Client: The target is ferrous iron transport protein A from Burkholderiales: MRPEVSVPVTLDDALLRQPLQVDGIDVTGAPPEWATWLSDIGFVPGERVMLLHRAAMGGDPLVARIGLSTFALRRAEAACIQVSVPAGA

The starting nanobody, numbered sequentially along its chain, is: QVQLQESGGGLVQPGGSLRLSCAASGRTLSRINVSWFRQAPGKEREFVAVARGGPFPPFYADSVQGRFTVSRDDAKNTVYLQMNSLKPEDTAVYYCAILLGDEDDGVYEYWGQGTQVTVSS

A model of the two together, with the target as the first chain:
């Protein structure tokens, strides 16, 4: 049996290879244009997302799978992406 | 099948410049993130830079910030790494890489064969 893990609220705190879904984008404290930029590359509510890679010291970059694409993100950008475990998990 | 090929490596003196190329076949690189990594003998592979899709600017490892620049030429399906003010510490094999998802939540990794950069007096 797999131990229970905390459900992350933002992508920058996700476990590697954990299947998640995007809930939305929150750019409070970040450049507001990032909301449009992130949604345009695929971070939209309901889309599947998974953190694939994190730098050795937990810094930049993070690499996420989003739908059928991948994208390299800074921690600050990933922190804007709200995520949850998909229903039925 | 996606294939990546690096070129442009060589021997250069400290303070010199080189421009590396990452050319792709089998897939258009536009809008795809293309990352550069490097590995010195006996060390772990480390991130260098990424050319990102969309309006996102590229970003760089702290060790190369201000000295290296990535760019892309979509007409040639090629991404470049311009390396200026080279130091002996930059000596490594340089790789480009892309990661693509599949429909089954898997990921395909595509790496080039690498190109050697040697910076010595």

Consultant: All structures and binding outcomes here are computed, and none has experimental support.

Client: Take that nanobody as the template. How would you characterise the effect of Asn33→Trp/Phe59→Trp/Leu100→Ser on binding?

Consultant: Very unfavourable: predicted binding suffers badly, and no reliable pose emerges. In the template, Asn33 in CDR1 rests on target Phe71 and Ala72, Phe59 in CDR2 meets target Pro61 and Ala72 to Arg74, and Leu100 in CDR3 only grazes the target. The tryptophans may be too bulky, but no mutation is isolated.

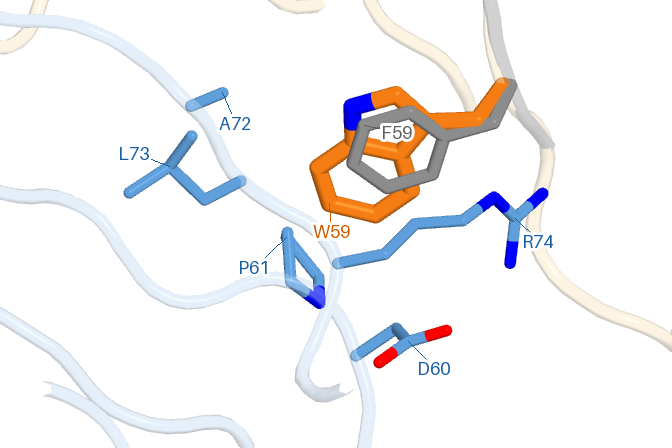
Phe59→Trp, overlaid on the template's pose near target Pro61 and Arg74, with the old side chain gray, the new orange and target residues blue. Only one of the repeated predictions is pictured each time, with dashes for its possible hydrogen bonds; only those that persist from model to model count as bonds in the text.

Client: Would Pro57→Ile/Glu103→Gln make a stronger or weaker candidate?

Consultant: Weaker, the prediction suggests, with an uncertain pose. Pro57 only brushes target Trp37, and Glu103 skirts target Arg48, Arg65 and Leu68. Such marginal contacts explain little, though losing proline's rigidity or a negative charge near arginines might matter.

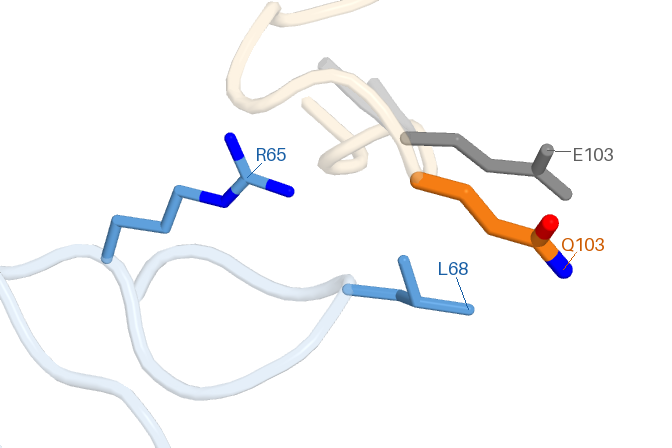
Glu103→Gln beside target Arg65 and Leu68.

Client: Is Pro57→Glu/Gly101→Tyr a poorer binder than the template?

Consultant: No, it is predicted to be equivalent. Both positions start at the fringe. Glu57 now forms a salt bridge with target Arg74, and Tyr101 lies against target Leu52 and Arg65. However, binder residues 102 and 106 lose their backbone hydrogen bonds to that Arg65, so gains and losses may cancel.

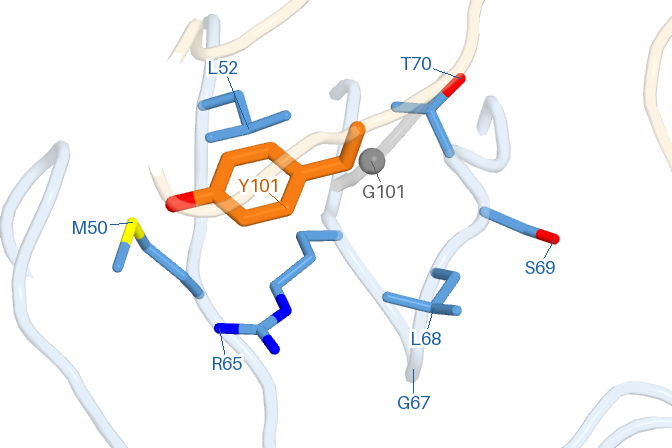
Gly101→Tyr among target Leu52, Arg65 and Leu68.

Client: What happens to binding with Gly106→Arg?

Consultant: It likely stays put. Either residue in this CDR3 position is modelled bonding to target Arg65 through its backbone, which presumably makes the side chain unimportant.

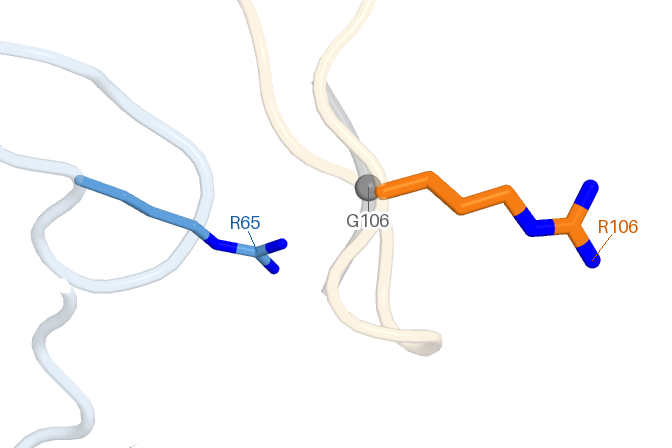
Gly106→Arg beside target Arg65.

Client: Characterise the effect of Asn33→Tyr/Leu99→Tyr/Asp105→Trp.

Consultant: Neutral: predicted binding is essentially unaltered. Tyr33 extends its reach to target Val63 and Thr70, while Tyr99 keeps leucine's backbone hydrogen bond to the latter. Trp105 trades a salt bridge with target Arg48 for packing along target Arg48 to Met50. Together, the added rings bring no net benefit.

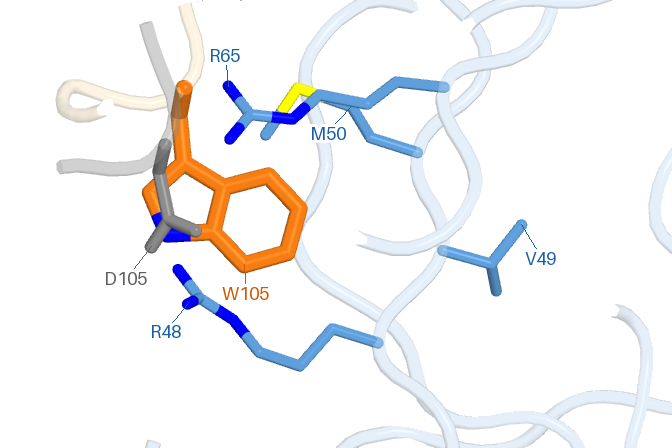
Asp105→Trp near target Arg48, Val49 and Met50.

Client: Would Arg52→Val be stronger or weaker?

Consultant: Much weaker, it seems, as the model finds no dependable pose. Arg52 in CDR2 lies across target Phe71 and Ala72, hydrogen-bonds to the Ala72 backbone and forms a salt bridge with target Glu77. Short, uncharged valine can supply neither polar interaction, which probably explains the collapse.

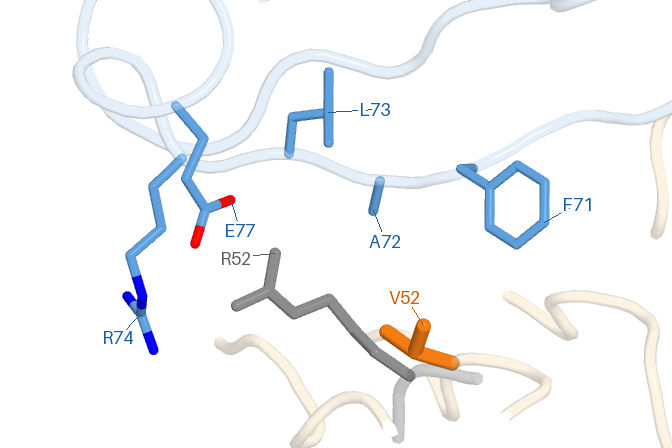
Arg52→Val facing target Phe71, Ala72 and Glu77.

Client: Is Asn33→Gln/Gly106→Asp a poorer binder?

Consultant: No, an equivalent one in the model. Gln33 retains asparagine's packing and adds a hydrogen bond to the backbone of target Ala72. Asp106 keeps the backbone bond to target Arg65, so that position appears to tolerate either charge.

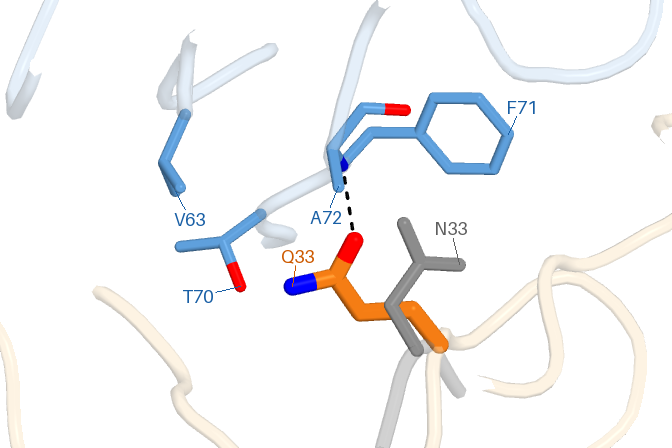
Asn33→Gln beside target Phe71 and Ala72.

Client: What happens with Asn33→Arg/Arg52→Lys?

Consultant: Predicted binding drops sharply, and the pose becomes unreliable. Both original residues lean on target Phe71 and Ala72. Lysine preserves the charge but lacks arginine's flat, branched tip, so it may fail to engage target Ala72 and Glu77 together. Arg33 could also be responsible.

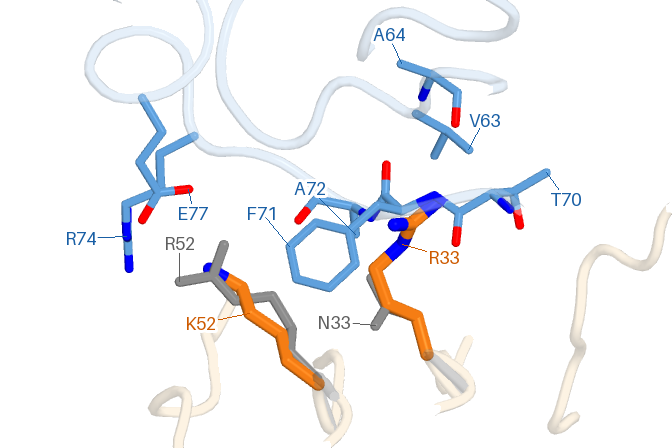
Arg52→Lys and Asn33→Arg, overlaid on the template's pose near target Phe71, Ala72 and Glu77.

Client: How would you characterise Phe59→Tyr/Leu100→Thr?

Consultant: Unfavourable: binding is expected to suffer. Tyr59 gains a hydrogen bond to target Asp60 but loses phenylalanine's packing on target Ala72 and Leu73. Thr100 remains peripheral, like leucine. The hydroxyl may pull the ring off its nonpolar seat, though either mutation could contribute.

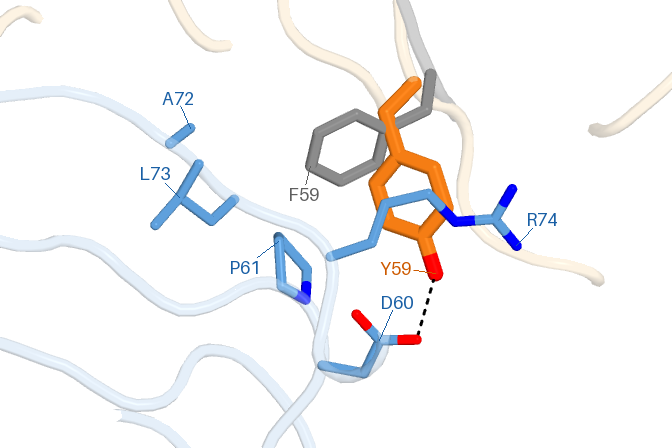
Phe59→Tyr near target Asp60, Pro61 and Arg74.

Client: Would Asn33→Arg alone be stronger or weaker?

Consultant: Weaker, by prediction. Arg33 keeps asparagine's contacts and adds target Val63, so contacts alone don't explain it. A positive charge may sit poorly on this nonpolar patch, near the binder's own Arg52. The decline is milder than with Lys52 included, suggesting that lysine does harm of its own.

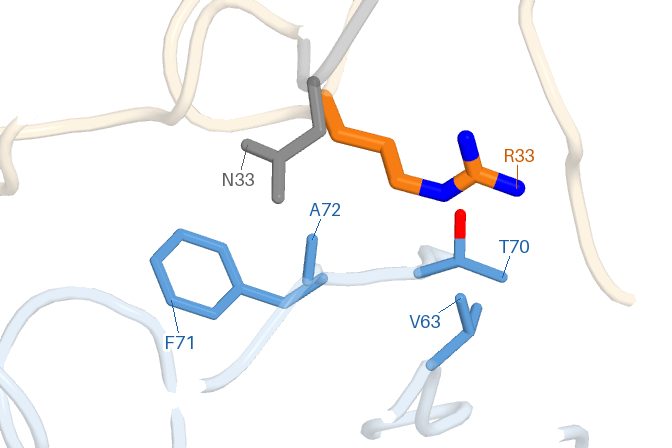
Asn33→Arg near target Val63, Phe71 and Ala72.

Client: Is Asp105→Gly a poorer binder?

Consultant: No, it is computed to be equivalent. The salt bridge to target Arg48 disappears, and Gly105 makes a backbone hydrogen bond to target Arg65. With tryptophan also tolerated here, that bridge looks dispensable.

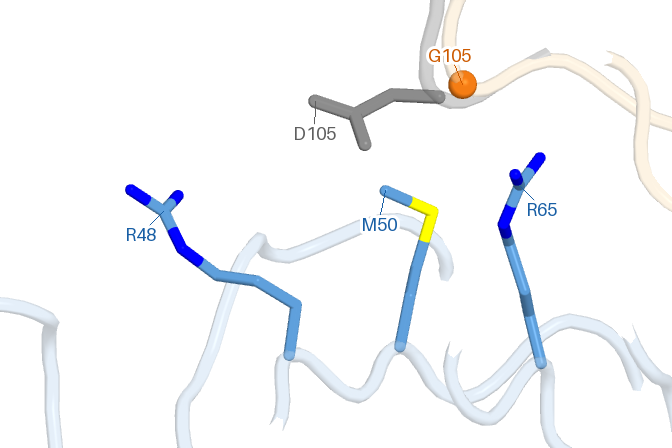
Asp105→Gly near target Arg48 and Arg65.

Client: What happens to binding with Gly53→Trp/Asp102→Tyr?

Consultant: It is predicted to rise greatly, and this variant becomes the template. Gly53 in CDR2 scarcely reaches target Phe71, whereas Trp53 settles against both that ring and target Ile41. Tyr102 simply keeps aspartate's backbone bond to target Arg65. Covering hydrophobic surface is a plausible cause, although the mutations arrive together.

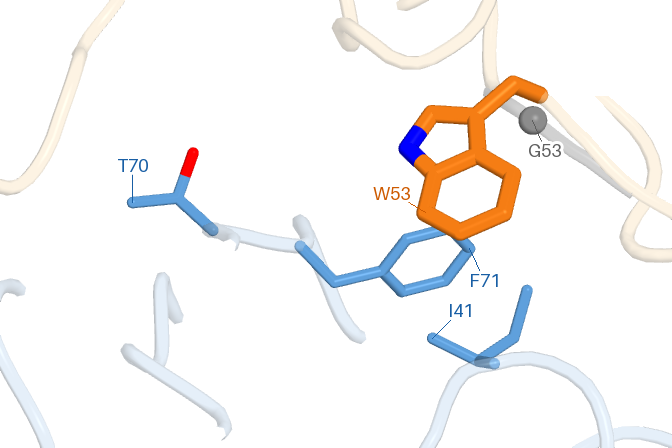
Gly53→Trp beside target Ile41 and Phe71.

Client: Characterise Tyr102→Pro/Gly106→Pro on this template.

Consultant: Neutral: modelled binding holds steady. Pro102 gives up the backbone bond to target Arg65, and position 106 goes from a glancing contact to nothing consistent. Tyr102 therefore seems expendable, pointing indirectly to Trp53 as the source of the preceding gain.

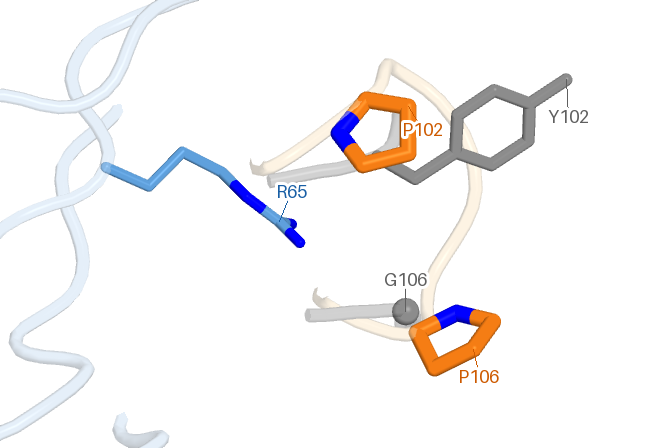
Tyr102→Pro and Gly106→Pro near target Arg65.

Client: Would Phe56→Met be stronger or weaker?

Consultant: Stronger, according to the prediction, so it is carried forward. Met56 in CDR2 keeps phenylalanine's contacts with target Trp37, Ile41 and Phe71 but loses target Trp34, Leu38 and Glu77. Elsewhere, binder Asn33 gains a hydrogen bond to target Ala72, and binder Pro55 meets target Asp40. A flexible side chain may let the loops resettle, but the contacts give no clear explanation.

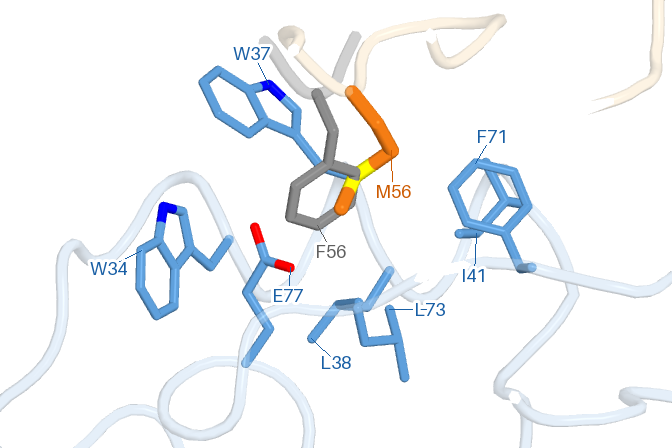
Phe56→Met among target Trp37, Ile41 and Phe71.

Client: Is Asn33→Ala/Phe59→Ile a poorer binder than that template?

Consultant: No, it is predicted to be better, and both mutations stay. Ala33 gives up asparagine's bond to target Ala72 and pairs backbone to backbone with target Thr70, as binder Arg31 now does too. Ile59 preserves phenylalanine's contacts with target Pro61, Leu73 and Arg74. Smaller side chains may let CDR1 approach the target strand, though the credit can't be divided.

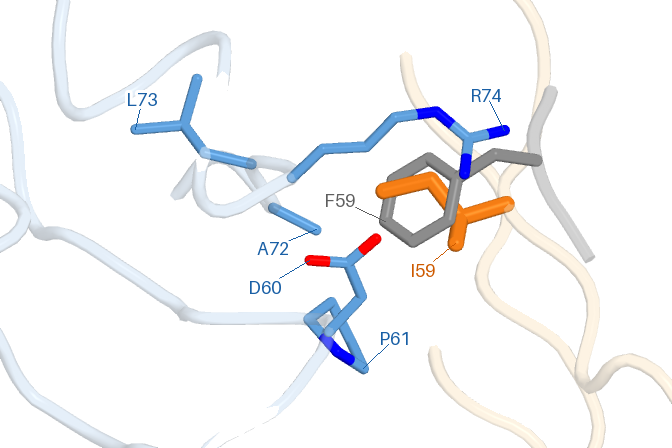
Phe59→Ile beside target Pro61, Leu73 and Arg74.

Client: What happens with Met56→Phe/Pro58→Phe/Leu99→Phe?

Consultant: Binding likely goes up, and the model's preferred variant becomes the template. Phe56 adds target Trp34 to methionine's contacts, which by now include Leu38 and Glu77 again. Phe58, like proline, only skims target Arg74, and Phe99 takes over leucine's place on target Leu52, His53 and Val63. Binder framework residues Phe37 and Phe47 newly reach target His53 and Ala55, respectively. Since methionine wins the earlier single comparison, the gain may come from the other mutations or the changed surroundings.

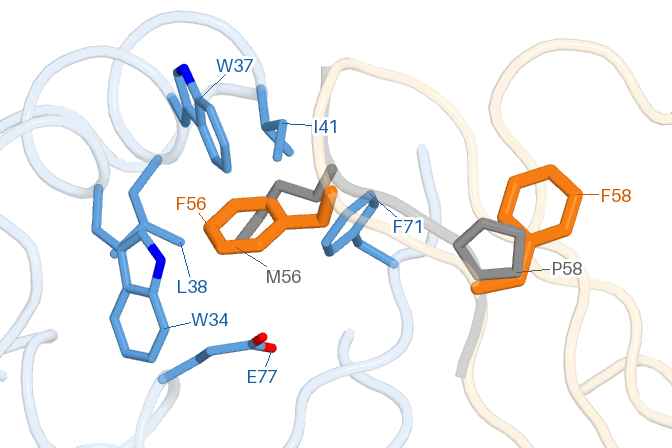
Met56→Phe and Pro58→Phe, with target Trp34, Trp37, Ile41 and Phe71.

Client: Which design is best overall?

Consultant: That last one, which has a confidently modelled interface and is predicted to bind far better than the start. It carries Asn33→Ala/Gly53→Trp/Pro58→Phe/Phe59→Ile/Leu99→Phe/Asp102→Tyr, and its sequence is: QVQLQESGGGLVQPGGSLRLSCAASGRTLSRIAVSWFRQAPGKEREFVAVARWGPFPFIYADSVQGRFTVSRDDAKNTVYLQMNSLKPEDTAVYYCAIFLGYEDDGVYEYWGQGTQVTVSS

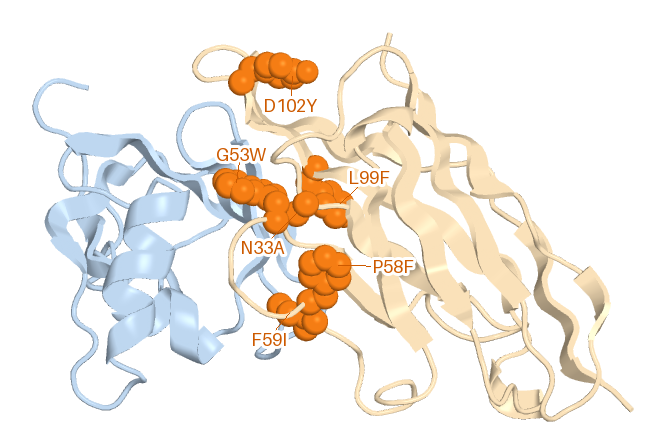
The final complex, with the target pale blue, the binder pale orange and side chains that differ from the start as orange spheres.

Client: What does this target want from a binder?

Consultant: The predictions favour an interface centred on the target's Thr70 to Ala72 strand and the helix beside it. Binder Arg52 anchors it by engaging the backbone of target Ala72 and the charge of target Glu77. Tryptophan at binder position 53, with phenylalanine or methionine at 56, covers the hydrophobic patch formed by target Trp37, Ile41 and Phe71.

Around that core, the best design has small alanine at 33, with CDR1 pairing to the backbone of target Thr70. It uses nonpolar isoleucine at 59 against target Pro61, and phenylalanine at 99 against target Leu52, His53 and Val63.

The predictions argue against replacing Arg52 or placing arginine at 33. They also disfavour tryptophan at 33 and tryptophan or tyrosine at 59, though those appear only in combinations. Binder positions 102, 105 and 106 tolerate varied side chains, and extra polar contacts at the rim bring no evident gain in predicted binding.